The target is a DUF2935 domain-containing protein from Bacillales.

Target sequence: MHRDETSLHPDTGVTSVMFVERSLNEIRFWSRIMKEHSFFLRLGFRCEDTQLIEEANQFYRLFEQIAHSYTNETDPEQIKRFNAEVQQAATNIWGFKRKILGLILTCKLPG

Starting minibinder sequence: MEYRRTVVRFRAGDRSIPAVLELSPEEAAFLRRHEPKVVQVGFALPDGARPEEIEALKANLRRQGFSDEEVERILRIARAFFRQYR

Predicted starting complex, target first:
């Protein structure tokens, strides 16, 4: 995520408003993409893969919650925490994809 | 081989996502028959998968009973599909 703090706005916190708006737009975009990745990961599991299905559903709910519950946040410090949460969630879903690949390559994911 | 814009609707439980894919008629029929596998391959491969990992995946698919032609078809469809989601 990118932030720009180039100058003090006139008297209203315009730089803070731009930071919040930009951050929320990026968070919505990435949350939608990662939610859709979670959907397709779940779609690729057989019904017998209940733990993997639940993990994918947890990611789906997490990214849906991120996109939904934080859309009205205006406090820049809460936005910084939110950005960090999104970045950690993105790292976590990447790790999940690596785990799935490992299961496929060692013949531990039936299909 | 003629690729056409093909609308494919994917469902998981009560959720549904449409996608527009450039598929030949043979690929579209194959995707319908083997959707879980195609999706699994496409979304289980993280950015930066190494060539040896891709070859190991192909070998695994052959062990599951897919022919060499079917393995390449899975990979081609998965690549075309997931380009939209990268």
């Amino acid at each position: 995520m990118h932030r720009d703090e180039t100058s003090l706005h006139p008297d209203t916190g315009v730089t803070s408003v731009m930071f919040v708006e930009r951050s929320l737009n990026e968070i919505r975009f990435w949350s939608r993409i990662m939610k859709e990745h979670s959907f397709f990961l779940r779609l690729g599991f057989r019904c017998e893969d209940t733990q993997l299905i639940e993990e994918a559903n947890q990611f789906y709910r997490l990214f849906e919650q991120i996109a939904h519950s934080y859309t009205n946040e205006t406090d820049p410090e809460q936005i910084k925490r939110f950005n960090a949460e999104v970045q950690q969630a993105a790292t976590n879903i990447w790790g999940f994809k690596r785990k799935i690949l490992g299961l496929i390559l060692t013949c531990k994911l039936p299909g | 081989m003629e690729y056409r814009r093909t609308v494919v609707r994917f469902r998981a439980g009560d959720r549904s996502i449409p996608a527009v894919l450039e598929l030949s008629p043979e690929e579209a029929a194959f995707l319908r028959r083997h959707e879980p596998k195609v999706v699994q391959v496409g979304f289980a491969l993280p950015d930066g998968a190494r060539p040896e990992e891709i070859e190991a995946l192909k070998a695994n698919l052959r062990r599951q009973g897919f022919s060499d032609e079917e393995v390449e078809r899975i990979l081609r469809i998965a690549r075309a599909f997931f380009r939209q989601y990268r």

Every structure and outcome here is computed, and none has been measured.

## Step 1: E35V/P36I/V39F/R63F

Binder V39 rests on target F40 and L43, while binder E35, P36 and R63 only graze the target. How does E35V/P36I/V39F/R63F affect recognition?

Prediction: Recognition suffers, and the starting design remains the parent. The variant has no reliable placement on the target. Phenylalanine may crowd the space that valine fits, but any of the four mutations could be responsible.

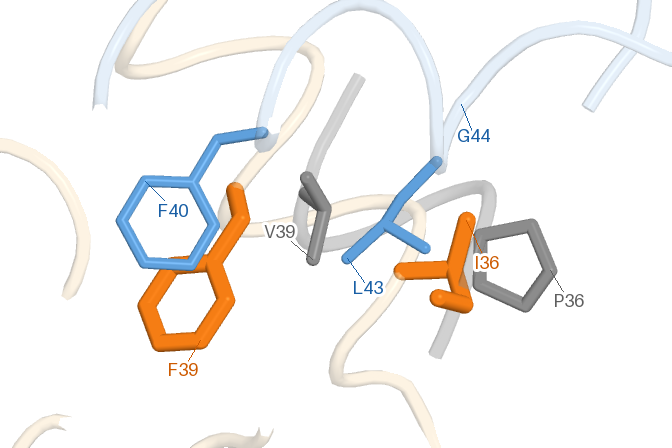
V39F and P36I near target F40, L43 and G44, with old side chains gray, new ones orange and target residues blue. Throughout, dashed lines are the polar contacts of just the one model drawn; the text counts only contacts that most of the models share.

## Step 2: D47S/Y85F

Binder D47 brushes target W94. Binder Y85 lies against target E36 and F40, with a backbone hydrogen bond to H37. Does D47S/Y85F qualify as an improvement?

Prediction: It qualifies; modelled binding goes up, making this the parent. F85 keeps the tyrosine's contacts, so the hydroxyl appears dispensable, and S47 has no lasting partner. The contacts do not explain the gain.

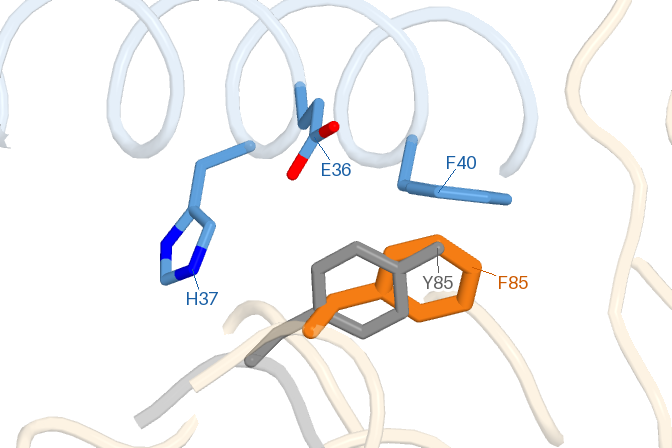
Y85F beside target E36, H37 and F40.

## Step 3: P36H/F43T

In the binder's first helix, P36 grazes target G44 and F43 sits against target H37, F40 and L41. Does P36H/F43T send binding up or down, or leave it flat?

Prediction: Down, so the parent stays. H36 settles against target G44, but T43 reaches only F40 and L41. Losing the H37 contact with nothing to replace it may be the cost.

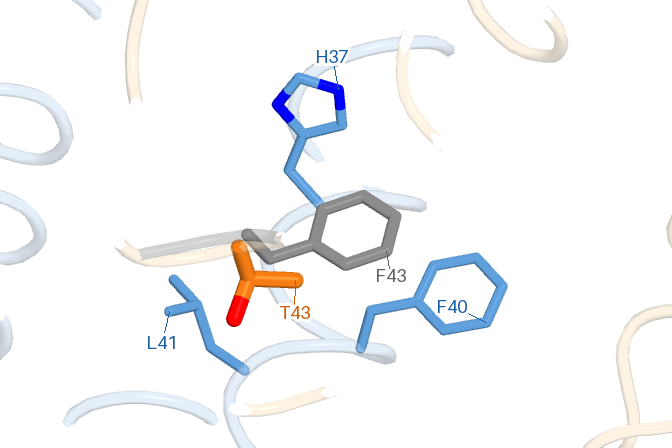
F43T beside target H37, F40 and L41.

## Step 4: F43Y

What happens to recognition when F43Y alone adds a hydroxyl to the binder ring that covers target H37, F40 and L41?

Prediction: Recognition suffers badly, and the mutation is dropped. No dependable pose emerges. The hydroxyl may lack room, or be buried without a hydrogen-bond partner.

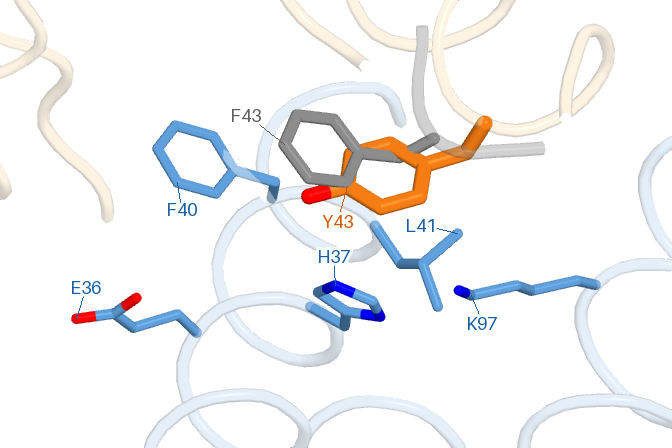
F43Y among target E36, H37, F40, L41 and K97.

## Step 5: K37S/F43T/P46L

Binder K37 skims target G111, binder F43 covers target H37, F40 and L41, and binder P46 leans on target R98. Is K37S/F43T/P46L worth keeping?

Prediction: It is; computed binding rises, and all three mutations carry forward. L46 takes over target H37 and F40 and forms a backbone hydrogen bond to K97, while T43 moves to target I104. Binder S47, G48 and A49 gain contacts with target K97, R98 and L101 respectively, though binder V39, Q40 and A44 lose theirs with target F40, G44 and I100. Replacing proline plausibly frees the backbone and lets leucine fill the space the ring vacates.

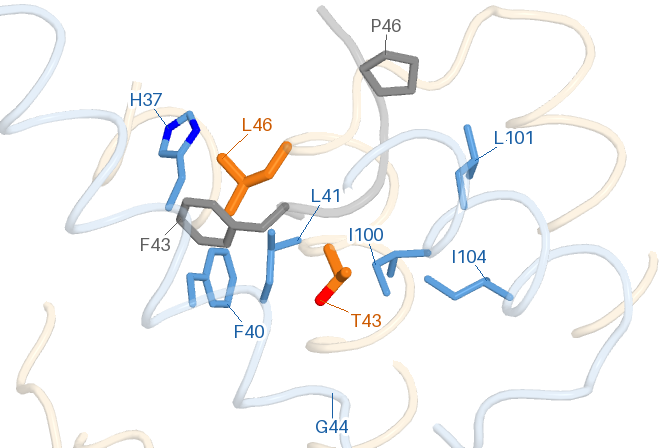
F43T and P46L with target H37, F40, L41, L101 and I104.

## Step 6: F10L/A12I/F85M

On the binder's first strand, F10 meets target L43, and A12 meets target F39, R42 and L43. Binder F85 engages target H37 and F40. Up, down or flat for F10L/A12I/F85M?

Prediction: Sharply down, leaving the parent unchanged. L10 loses steady contact, I12 retains only target L43, and M85 only target F40. Position 12 may need a small residue and position 85 a ring, though neither mutation is isolated.

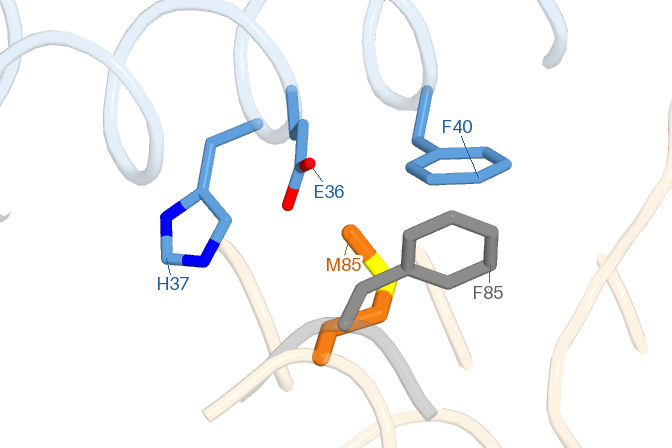
F85M near target E36, H37 and F40.

## Step 7: R15F/E53N/F85K

Binder R15 lies on target F39, near the like-charged R42. Binder E53 forms a salt bridge with target R98 and touches L105, and binder F85 engages target H37 and F40. How does recognition respond to R15F/E53N/F85K?

Prediction: It suffers greatly, and the parent stands. N53 keeps target L105 but loses the bridge, F15 and K85 make only glancing contact, and binder G48 and N60 lose hydrogen bonds. Giving up both charge pairing and aromatic packing probably contributes.

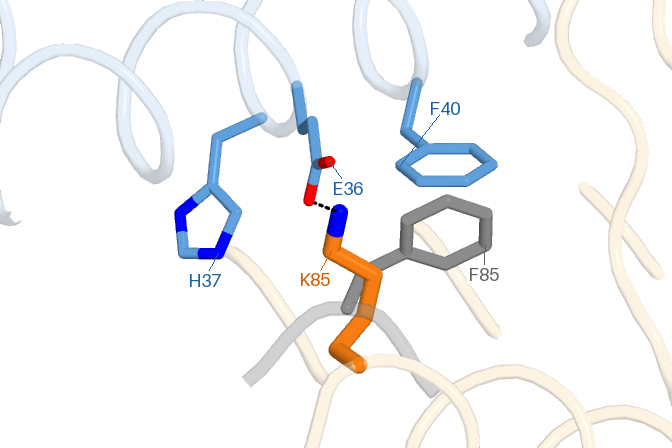
F85K near target E36, H37 and F40.

## Step 8: E53R

E53R reverses the charge of the residue in the binder's second helix that pairs with target R98 and touches L105. Does it earn a place?

Prediction: It doesn't; expected binding falls steeply. The binder can no longer be placed with confidence, probably because attraction to target R98 becomes repulsion.

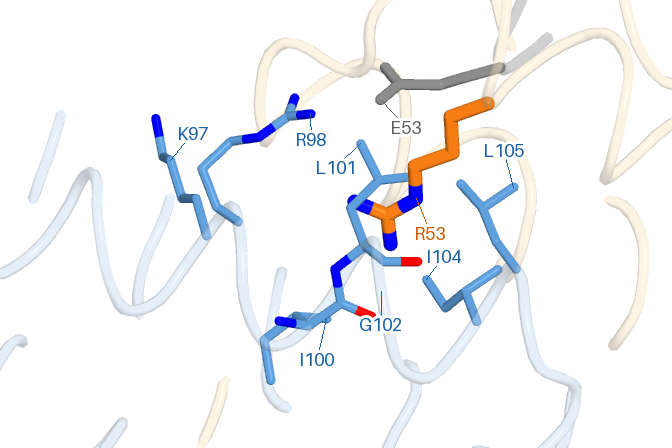
E53R laid onto the parent's pose, near target R98, L101 and L105.

## Step 9: F10Q/V39T

Binder F10 and V39 both press against target L43. Which way, if any, does F10Q/V39T move binding?

Prediction: Far down, so neither mutation is kept. Q10 switches to target F39, while T39 stays on L43. Both put polar groups against a hydrophobic patch, where shedding water is likely to be costly.

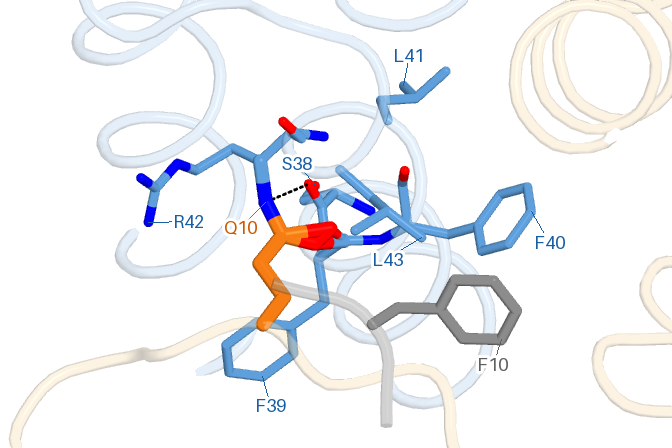
F10Q near target F39, R42 and L43, with the parent laid onto the new pose.

## Step 10: I17V/V39E/F81H

Binder I17, V39 and F81 cover target F39, L43 and F40 respectively. What does I17V/V39E/F81H do to recognition?

Prediction: Recognition deteriorates severely, and the parent is retained. There is no trustworthy pose to inspect. A carboxylate against target L43 is a plausible cause, although the smaller V17 and more polar H81 could also weaken packing.

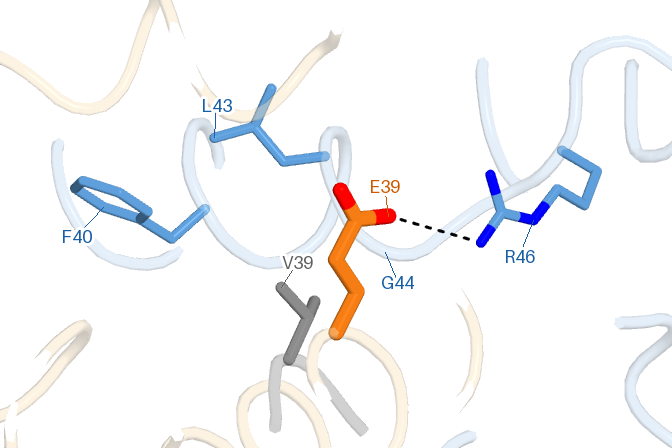
V39E beside target F40, L43, G44 and R46.

## Step 11: L46K

Binder L46 nestles against target H37 and F40, and its backbone hydrogen-bonds to target K97. Does L46K make the cut?

Prediction: No; modelled binding drops heavily, and the pose becomes uncertain. Lysine probably brings an unpaired charge into a site that suits a nonpolar side chain.

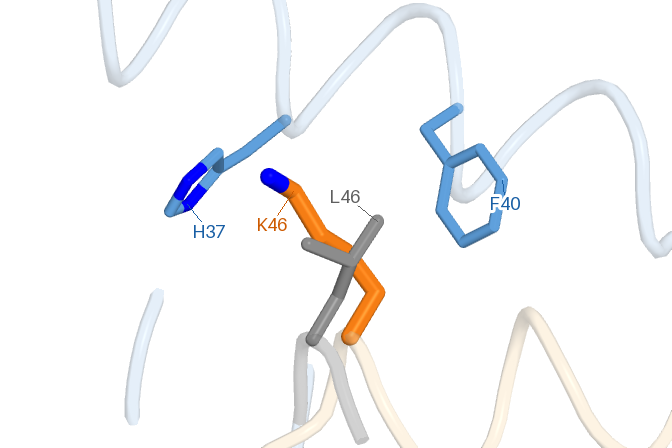
L46K beside target H37 and F40.

## Step 12: S16L/V39W/L57F

Binder S16 hardly reaches target F39, while binder V39 and L57 rest on target L43 and L105 respectively. Is binding up, down or flat with S16L/V39W/L57F?

Prediction: Down by a wide margin, and the parent stays. No convincing complex forms. All three replacements are hydrophobic but larger, so crowding is a reasonable guess.

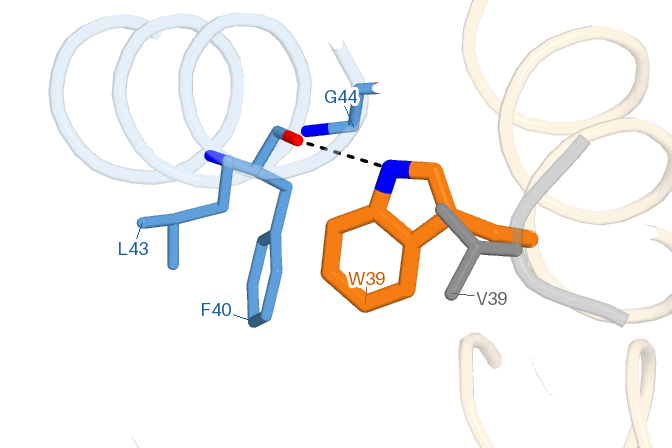
V39W near target F40, L43 and G44.

## Step 13: F10L/I17R/S47D

Binder F10, I17 and S47 contact target L43, F39 and K97 respectively. How well is the target recognised after F10L/I17R/S47D?

Prediction: Much less well, so the set is discarded. Without a reliable pose, the cause is unclear. Aspartate occupied position 47 at the start, but may fit poorly now that this segment lies against the target.

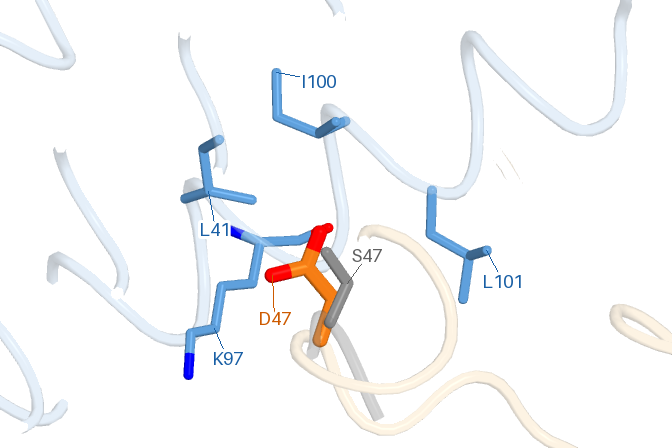
S47D laid onto the parent's pose, near target K97, I100 and L101.

## Step 14: I17R

I17, on the binder's second strand, lies against target F39. Does I17R qualify on its own?

Prediction: It qualifies; predicted binding goes up, and this becomes the parent. R17 keeps target F39 and adds a salt bridge to E36 and a hydrogen bond to Y60. Arginine's long stem and charged tip seem to suit this mixed surface, despite target K35 nearby. Binder S47 also gains target L101 and a hydrogen bond to the K97 backbone, as binder L46 loses its own bond to that residue. The previous loss therefore likely involves F10L or S47D.

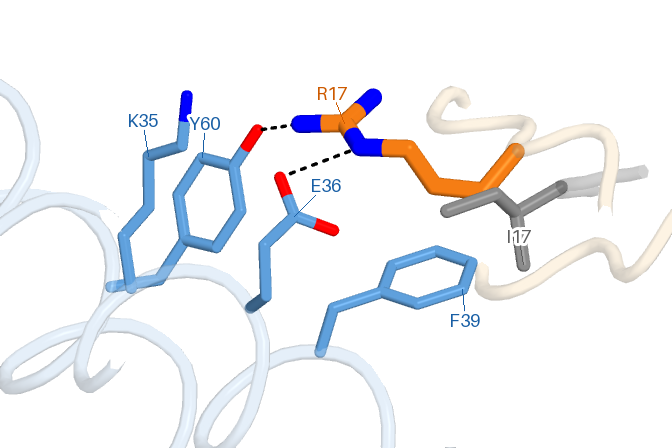
I17R among target K35, E36, F39 and Y60.

## Step 15: F10Y/A12S/E53K

Binder F10 touches target F39 and L43, binder A12 touches target F39 and R42, and binder E53 pairs with target R98. Where does F10Y/A12S/E53K take binding?

Prediction: Far down, and the parent holds. The variant finds no assured pose. As with E53R, a positive charge facing target R98 could be enough, though the added hydroxyls may contribute.

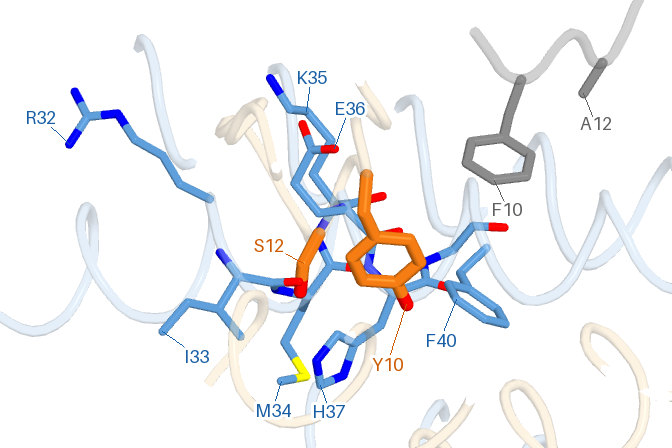
F10Y and A12S laid onto the parent's pose, with target K35, E36, H37 and F40.

## Step 16: F10L/E53M/F85A

Binder F10 covers target F39 and L43, binder E53 meets target R98 and L105, and binder F85 engages target E36, H37 and F40. How does F10L/E53M/F85A change recognition?

Prediction: Recognition suffers heavily, and nothing carries forward. L10 keeps its partners and adds target F40, but M53 retains only target L105 and A85 only F40. Binder S47 and G48 lose hydrogen bonds too. The missing salt bridge and ring are the likelier causes.

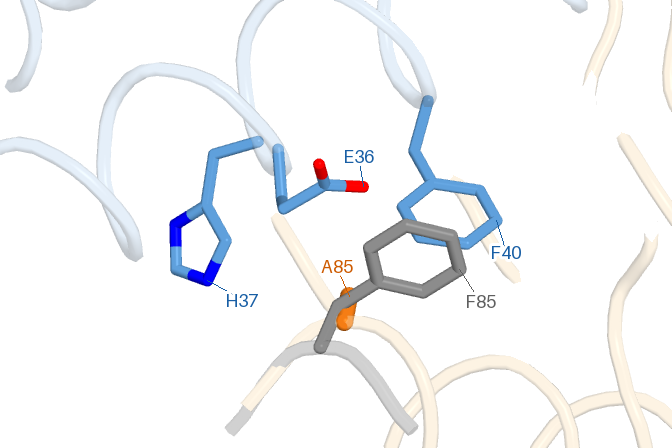
F85A beside target E36, H37 and F40.

## Step 17: R11Y/A12N/R17K

Binder R11 grazes target L43, binder A12 sits on target F39 and R42, and binder R17 links target E36, F39 and Y60. Is R11Y/A12N/R17K worth adopting?

Prediction: It isn't; computed binding falls sharply. The binder shifts: Y11 and K17 have no stable contacts, N12 just brushes target K35, and binder F10 and R15 leave target F39. Positive charge alone may not replace arginine's reach and hydrogen bonding, or the larger N12 may displace the strand.

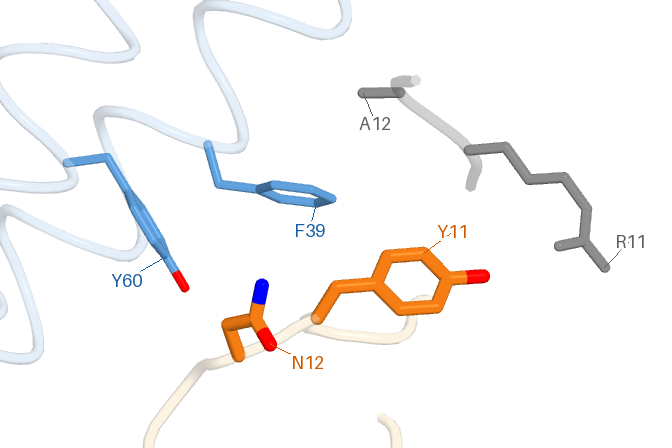
A12N and R11Y with target F39 and Y60, the parent laid onto the new pose.

## Step 18: R9E/F10L/P36H/E52D

Binder F10 rests on target F39 and L43, while binder R9, P36 and E52 make no persistent contact. Up, down or flat for R9E/F10L/P36H/E52D?

Prediction: Up, and all four mutations join the parent. L10 keeps the same partners, H36 skims target G44, and E9 and D52 have no steady contacts. Binder A12 and L57 gain packing against target L43 and L105 respectively, and binder L46 regains its backbone bond to target K97. Better overall seating may explain the gain, but no single mutation can be credited. Leucine's acceptance here suggests that the earlier F10L variants suffer from their other mutations.

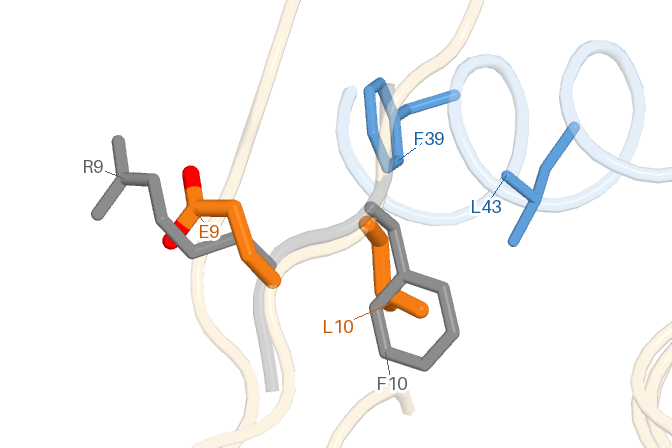
F10L and R9E with target F39 and L43.

## Step 19: Q40P/L46F

Binder Q40 lightly touches target I104 and L109. Binder L46 sits on target H37 and F40, with its backbone bond to K97. What is the effect of Q40P/L46F on recognition?

Prediction: Recognition suffers, so the parent remains. P40 packs against target I104, P110 and G111, while F46 keeps target H37 and F40 but loses the K97 bond. Binder T43 gains target L41, binder A12 loses target L43, and binder N60 moves its hydrogen bond from target L105 to G111. A proline within the helix, or the bulkier ring, may distort the fit despite the added contacts.

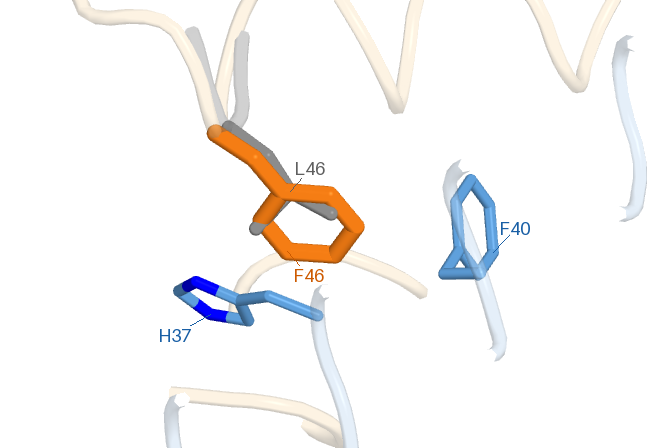
L46F beside target H37 and F40.

## What does this target want from a binder?

The best design comes from step 18 and is predicted to be far better than the start, with a confidently modelled interface. It carries R9E/F10L/I17R/P36H/K37S/F43T/P46L/D47S/E52D/Y85F.

Final sequence: MEYRRTVVELRAGDRSRPAVLELSPEEAAFLRRHEHSVVQVGTALLSGARPDEIEALKANLRRQGFSDEEVERILRIARAFFRQFR

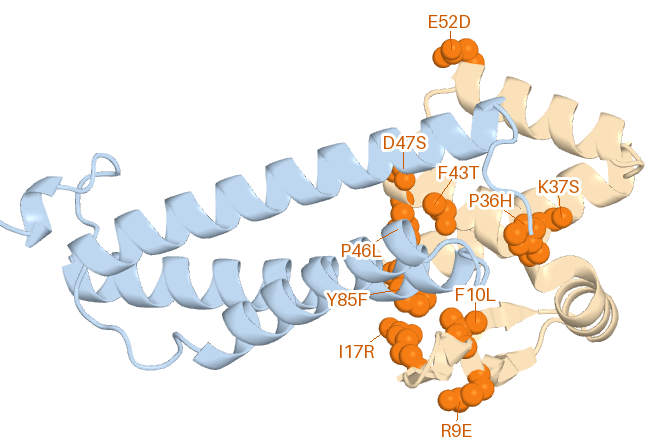
The final complex, with the target pale blue, the binder pale orange and side chains that differ from the start as orange spheres.

The predictions favor closely fitted nonpolar cover for target F39, F40 and L43: leucine or phenylalanine at binder position 10, compact A12 and V39, leucine at 46, and aromatic rings at 81 and 85. They also favor complementary charges, with binder R17 facing target E36 and binder E53 facing target R98. Binder residues 46 to 48 hydrogen-bond to target K97 and R98, while binder T43, A49 and L57 cover target I104, L101 and L105.

Single mutations support the choices at binder positions 17, 46 and 53; the others rest on contacts and combined changes. In the binder, the predictions disfavor losing the negative charge at 53, lysine at 46 and tyrosine at 43. Less certainly, they argue against polar residues at 10, larger residues at 12, bulky or polar residues at 39, and removing the ring at 85.